# Shaping a minibinder for a PepSY domain

The target is a PepSY domain-containing protein from Brevibacillus, and the sequence used here may be just one of its domains. The site combines an exposed strand near the N-terminus with neighboring loops and short helices.

Target sequence: MNRPVYLEIDDDIPADVLKTVRISQEVARKLALGVQPGTIREMELETGRGTLYYKFEIKTTNRKVDVYVDAMTGEAWRENDPERMKQKVKISLEEAKKIALNQVKGTIVKAKLDEDDGQYLYEVEMRTDQWREVEFEISATTGDVLDVDWDD

Starting binder, 90 residues: GKRFRFVIVGPGTPEDLLKYFELALEVLEKLEAKAKEAKEKGDKEAYERARALAALLKEAAEVAAKHNPLNEEAERVYKEALERFEKFLQ

In silico complex, binder last:
Amino acid sequence: MNRPVYLEIDDDIPADVLKTVRISQEVARKLALGVQPGTIREMELETGRGTLYYKFEIKTTNRKVDVYVDAMTGEAWRENDPERMKQKVKISLEEAKKIALNQVKGTIVKAKLDEDDGQYLYEVEMRTDQWREVEFEISATTGDVLDVDWDD
Amino acid sequence: GKRFRFVIVGPGTPEDLLKYFELALEVLEKLEAKAKEAKEKGDKEAYERARALAALLKEAAEVAAKHNPLNEEAERVYKEALERFEKFLQ
């Protein structure tokens, strides 16, 4: 059964970020459906890693597909889009591992490329020489260390 | 955080739309109160955020009305909501 679709907006988005919206909700809807035909089940306006974006959950015949629309530029893409991944991933897995090892001495436990909220990043988990565990998030586009999470 | 819920990109019944426009008025009322408090305290960020959220809420209501049939009651509440948004955002 179809249910109403709401636009949901995080209430802690700064005013100056909210004012950067250039793509109307109507235009964003059309762009998302152009990328992925189907029935919109959810629509959100979110910020993440310096980007303000609409996130659509679109139902197709057999599955749900997340589609993102940059609220400033109008760029629209599906989650898990191979062409976009090819365009945005500039750092190799081996380079990401080296970046993590330059931060902390230790052993790589796990490293993988993830797509999170329309962004590509490497999650690199290490165990240090001092028996501590740390996880790095490294931009797959720039190589910047975006987050460092120590397990105590 | 908390989220503001605005209406509607997909289909809804006239009864659904009535409820959503009533919710939009309730949210606008809270945003008006937040803006008043912010102005009294000189809190420019909170004032501007309330106004920015109200503009987005107004747009969501307009999109909902464009894509769904309204009965007479929903139309009256929708027009009331638009007038209050316009006044608040002036």
């Amino acid at each position: 059964m179809n249910r109403p679709v709401y636009l949901e907006i995080d209430d802690d988005i700064p005013a100056d970020v909210l004012k950067t919206v250039r793509i109307s909700q109507e235009v964003a809807r059309k762009l998302a459906l152009g990328v992925q035909p189907g029935t919109i089940r959810e629509m959100e306006l979110e910020t993440g890693r310096g980007t303000l974006y609409y996130k659509f959950e679109i139902k197709t015949t057999n599955r749900k597909v997340d589609v993102y629309v940059d609220a400033m530029t109008g760029e629209a893409w599906r989650e898990n889009d191979p062409e976009r991944m090819k365009q945005k991933v500039k750092i190799s897995l081996e380079e990401a591992k080296k970046i993590a090892l330059n931060q902390v001495k230790g052993t790589i436990v796990k490293a993988k490329l993830d797509e999170d909220d329309g962004q590509y990043l490497y999650e690199v988990e290490m165990r240090t020489d001092q028996w501590r565990e740390v996880e790095f998030e490294i931009s797959a586009t720039t190589g910047d260390v975006l987050d460092v999470d120590w397990d105590d | 955080g908390k989220r503001f819920r605005f209406v509607i990109v997909g289909p809804g019944t006239p009864e659904d739309l009535l409820k959503y426009f009533e919710l939009a008025l309730e949210v606008l009322e809270k945003l008006e109160a937040k803006a008043k408090e912010a102005k009294e305290k000189g809190d420019k960020e909170a004032y501007e955020r309330a106004r920015a959220l109200a503009a987005l809420l107004k747009e969501a209501a307009e999109v909902a009305a464009k894509h769904n049939p309204l009965n007479e009651e929903a139309e009256r509440v929708y027009k009331e909501a638009l007038e209050r948004f316009e006044k608040f955002l002036q």

The binder's first strand pairs with the target's strand around L7 and I9, while its second helix lies across target L18, K19, Q25 and E26. All structures and binding effects here are predictions, not experimental findings. Each candidate swaps residues in the best binder so far, the incumbent, and is compared with it.

## Candidate 1: Y20A and A60Q

Swapping Y20A in the first helix and A60Q in the second is expected to enhance affinity. Y20 gives up its packing on target P4 and Y6 and its hydrogen bond to Y6. Where A60 only grazes target Q25, the longer, polar Q60 packs against it and hydrogen-bonds to its backbone. Elsewhere, binder E59 and H67 lose hydrogen bonds to target Q25 and E26. The new reach at position 60 may explain the gain, but neither swap is tested alone. Both enter the incumbent.

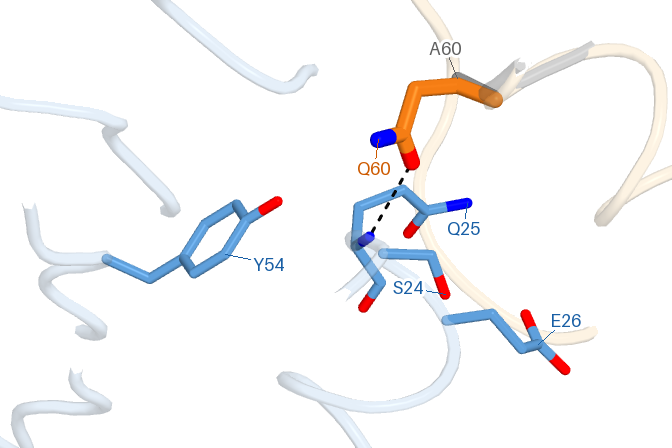
A60Q near target Q25 and Y54, with the old binder laid onto the new pose, the old side chain gray, the new one orange and target residues blue. Each close-up shows one of several predicted models, with close polar atoms joined by dashes; a bond that most other predictions lack is treated as absent in the text.

## Candidate 2: Q60D

With Q60D, the modelled interface is essentially unchanged. Aspartate keeps the packing and backbone hydrogen bond to target Q25 and adds a bond to its side chain, without evident benefit. Either polar residue appears to suit this spot, and the incumbent keeps Q60.

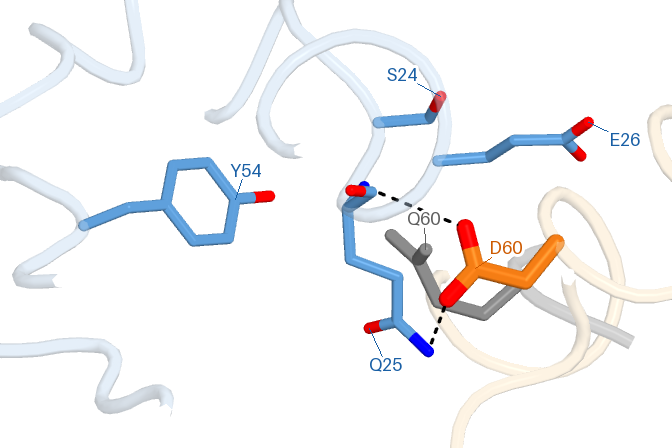
Q60D beside target S24, Q25, E26 and Y54.

## Candidate 3: K2M and L53V

Together, K2M and L53V are computed to be unfavorable. In the N-terminal loop, M2 still hydrogen-bonds to target D11, though no longer backbone to backbone. In the second helix, L53 rests on target I9 and L18, which the shorter valine scarcely reaches. Looser hydrophobic packing is a plausible cause, although K2M may contribute. Neither swap is kept.

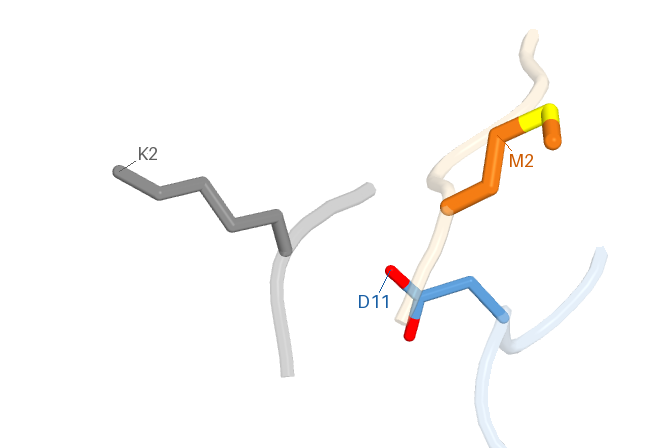
K2M beside target D11, with the old binder laid onto the new pose.

## Candidate 4: P11Q

The loop swap P11Q leaves predicted affinity about the same. Proline brushes target R29, and glutamine brushes target M1 and N2 instead. Neither makes a firm contact, and the incumbent stands.

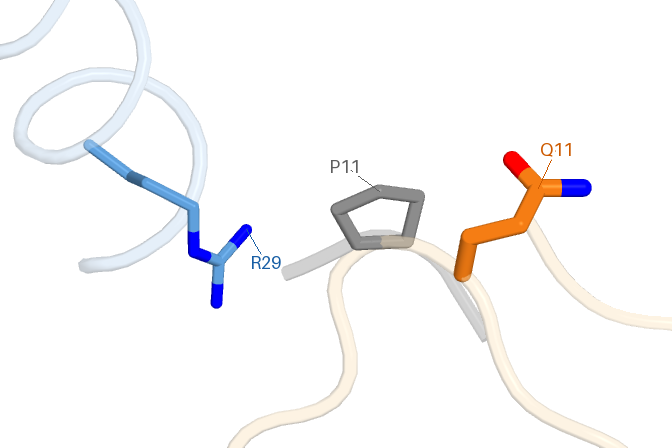
P11Q near target R29.

## Candidate 5: E48Q and R49K

The modelled interface deteriorates with E48Q and R49K, neighbors in the second helix. Removing the charge at position 48 turns a salt bridge with target K19 into a hydrogen bond. K49 preserves the arginine's bond to the backbone of target D11, but binder R3 loses its salt bridge with target D10. Weaker charge pairing could account for the decline, though the swaps cannot be separated. Both are dropped.

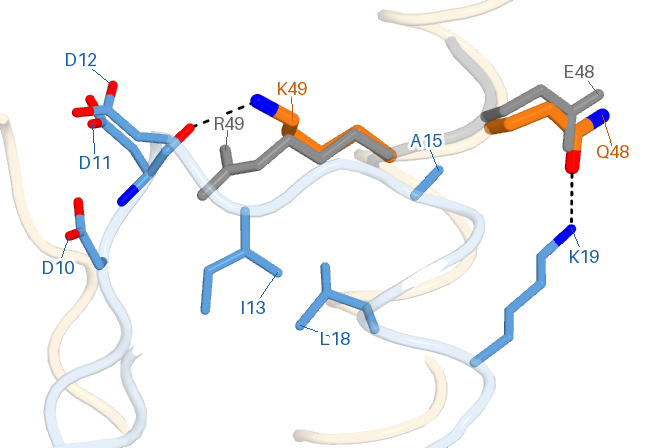
R49K and E48Q with target D11, A15, L18 and K19.

## Candidate 6: A52D

A52D is expected to reduce affinity. From the second helix, the small alanine nestles against target A15, L18 and K19. Aspartate loses the A15 contact and forms no salt bridge with K19, while binder R3 stops packing on target E8. A carboxylate probably pays for shedding water in this largely nonpolar spot. A52 stays.

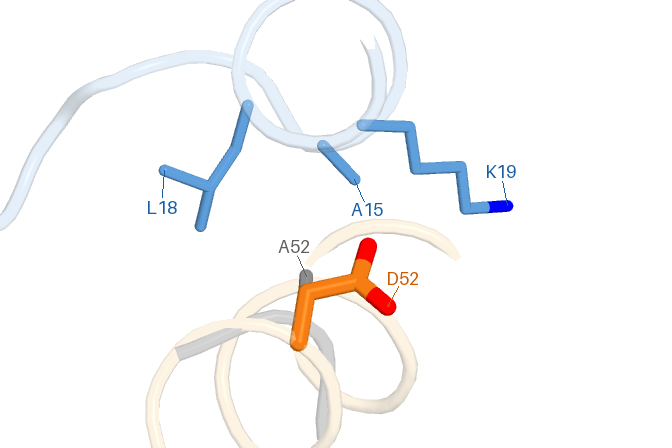
A52D against target A15, L18 and K19.

## Candidate 7: G10L

G10L is computed to be roughly neutral. The loop glycine has only a glancing contact with target R29, whereas L10 hydrogen-bonds to it through the backbone and packs on target E26. These gains may be offset by the loss of binder R3's packing on target E8 and binder E48's salt bridge with target K19. The incumbent is unchanged.

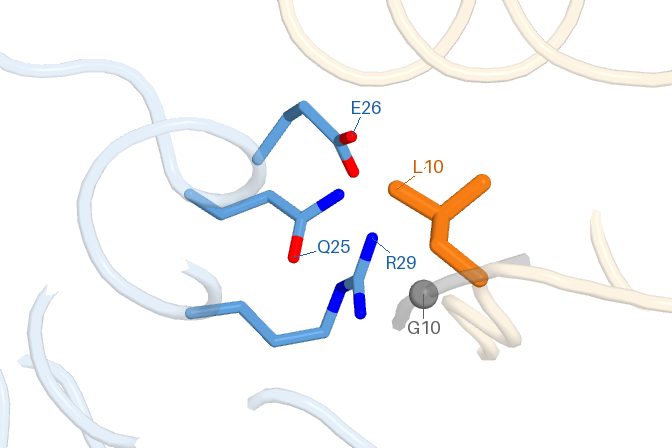
G10L near target Q25, E26 and R29.

## Candidate 8: R49V and L56K

Combining R49V and L56K is expected to reduce affinity sharply. The candidate has no reliable docked arrangement, so only the incumbent's contacts offer clues. There, R49 hydrogen-bonds to the backbone of target D11, and L56, further along the helix, packs on target V21. Valine's side chain cannot donate that bond, and lysine would bring charge to a hydrophobic contact. Either could be damaging, and both are discarded.

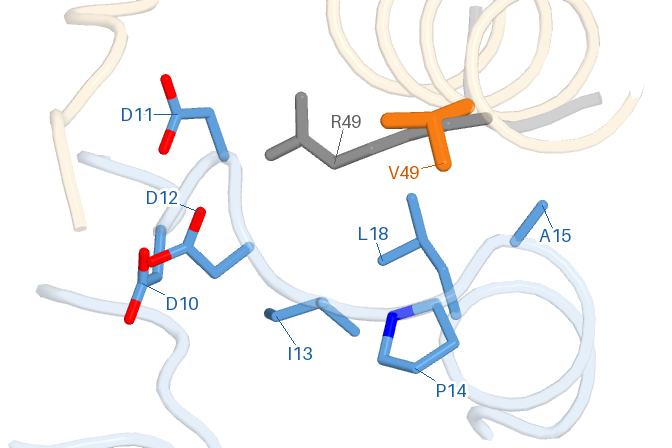
R49V near target D10, D11, I13 and A15.

## Candidate 9: R49A

On its own, R49A is computed to be unfavorable. Alanine packs on target A15 but loses the hydrogen bond to the backbone of target D11. Binder D16 gains contact with target P4, while binder R3 and V63 stop packing on target E8 and E26. This isolated swap suggests that a long hydrogen-bond donor is valuable at position 49, and R49 remains.

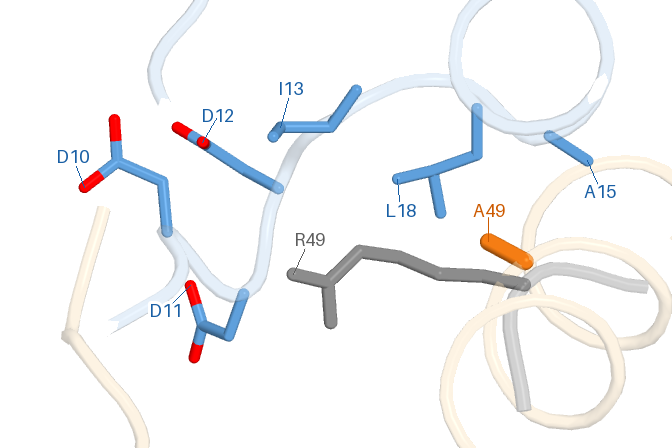
R49A near target D11, I13, A15 and L18.

## Candidate 10: R5L and L56S

With R5L and L56S, the modelled interface deteriorates severely, and the binder cannot be placed with confidence. In the incumbent's strand, R5 packs on target Y6 and forms a salt bridge with target E8, which leucine cannot do. Serine at position 56 is probably too small and polar to replace leucine against target V21. The share of each loss is unknown, and neither swap is adopted.

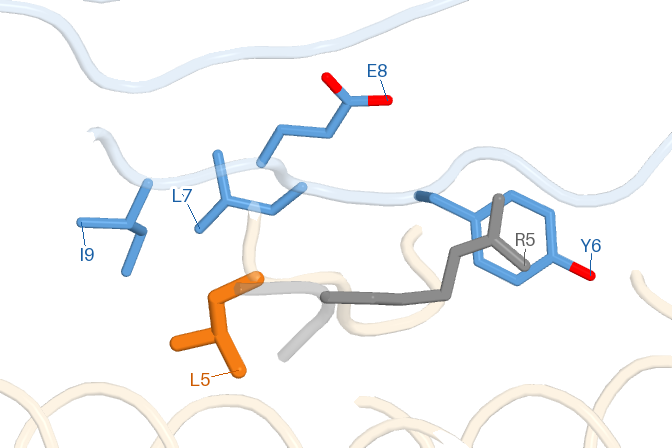
R5L beside target Y6, L7, E8 and I9.

## Candidate 11: V9M

Predicted affinity holds about level with V9M. This loop position trades a backbone hydrogen bond with target V5 for packing on target P4. Binder Q60 gains a hydrogen bond to target Y54, while binder E48 loses its salt bridge with target K19. The changes seem to balance, and the incumbent keeps V9.

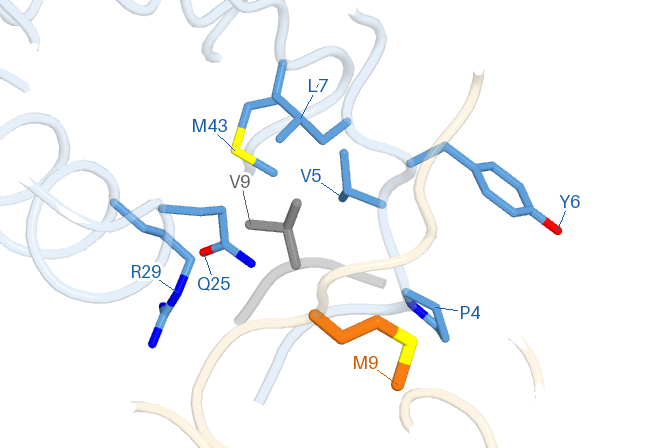
V9M among target P4, V5, Q25 and R29.

## Candidate 12: R5N and L53K

The pair R5N and L53K is computed to be strongly unfavorable, leaving no trustworthy binding geometry. Asparagine lacks the charge for R5's salt bridge with target E8, and lysine would put a charge where L53 meets target I9 and L18. Both positions have now featured in other predicted losses, but always alongside a second swap. The incumbent stands.

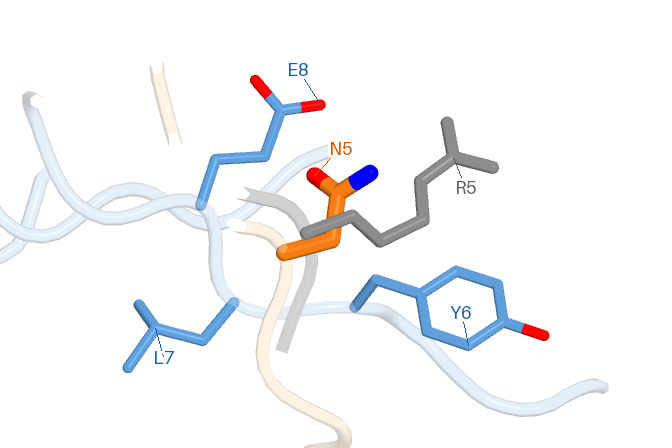
R5N beside target Y6, L7 and E8.

## Candidate 13: I8V

The modelled interface improves with I8V, just past the binder's strand. In the incumbent, I8 packs on target Y6. Valine packs on target L7 and Q25 instead and restores a backbone hydrogen bond with target V5 seen in the starting design. Trimming one methylene group may let the main chain settle closer to the target. This candidate becomes the incumbent.

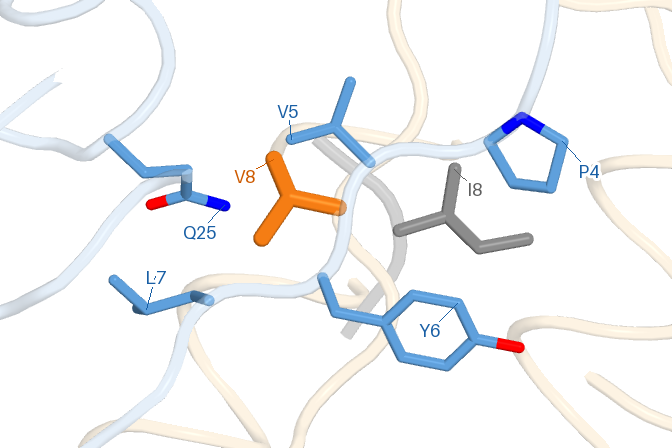
I8V among target V5, Y6, L7 and Q25.

## Candidate 14: R3Y and P11Y

Introducing R3Y and P11Y is expected to reduce affinity. In the strand, binder R3 forms salt bridges with target E8, D10, E44 and E46, whereas the uncharged tyrosine only packs on E8 and I9. In the loop, Y11 rests on target R29, which proline merely skims. Leaving the acidic cluster without its partner seems the likelier cause. The pair is set aside.

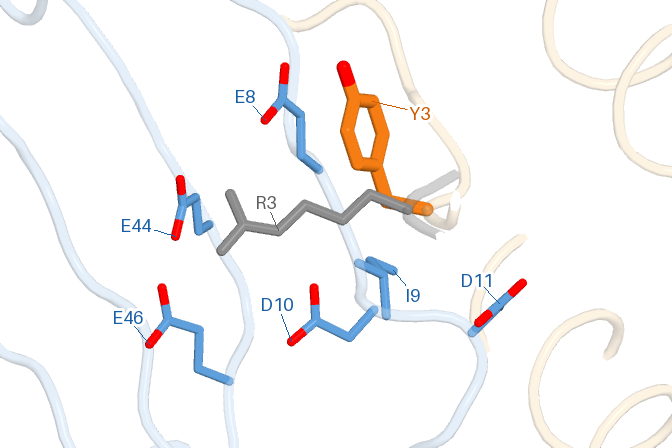
R3Y facing target E8, D10, E44 and E46.

## Candidate 15: V7P and P11Y

V7P with P11Y is computed to be favorable. At the strand's end, V7's packing on target Y6 gives way to a hydrogen bond from target Q25 to the proline backbone. Y11 packs on target R3, P4 and R29 and makes a backbone hydrogen bond with that R3. Binder V8 gains contact with target V5 and M43, and the backbone of binder V9 bonds to Q25, while binder K2, R3 and F4 shed some contacts with target I9 and D11.

Proline may set a turn that seats the loop, but neither swap is isolated. Since P11Y appears in both this candidate and the previous one, their difference lies at positions 3 and 7. Both swaps are kept.

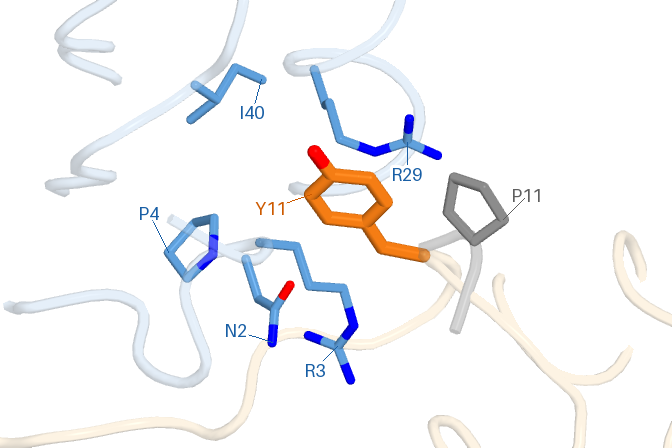
P11Y near target R3, P4 and R29.

## The resulting design

Candidate 15 is the best overall, carrying V7P, I8V, P11Y, Y20A and A60Q. Its interface is confidently modelled, and its predicted binding is far better than that of the starting design.

Final sequence: GKRFRFPVVGYGTPEDLLKAFELALEVLEKLEAKAKEAKEKGDKEAYERARALAALLKEQAEVAAKHNPLNEEAERVYKEALERFEKFLQ

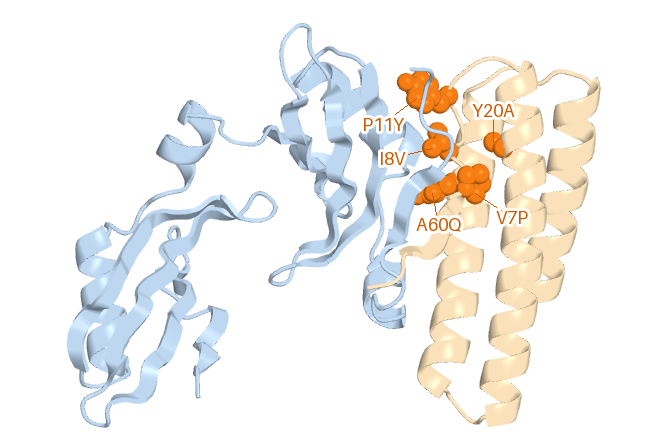
The final complex, with the target pale blue, the binder pale orange and side chains that differ from the start as orange spheres.

## What this target wants

The predictions favor a binder strand whose F4 and F6 pair backbones with target I9 and L7, flanked by arginines at positions 3 and 5 that meet the target's acidic side chains. Beyond the strand, they favor valine over isoleucine at position 8, and proline at 7 together with tyrosine at 11.

Along the second helix, they favor a long donor at 49 for the target's D11 backbone, a small nonpolar residue at 52, and leucines at 53 and 56 against target I9, L18 and V21. Position 60 accepts glutamine or aspartate facing target Q25.

The swaps to avoid, on these predictions, are those that strip the arginines, put charge at position 52, or shrink or charge the leucines. The evidence is most direct at positions 8, 49 and 52, where single swaps shift the outcome.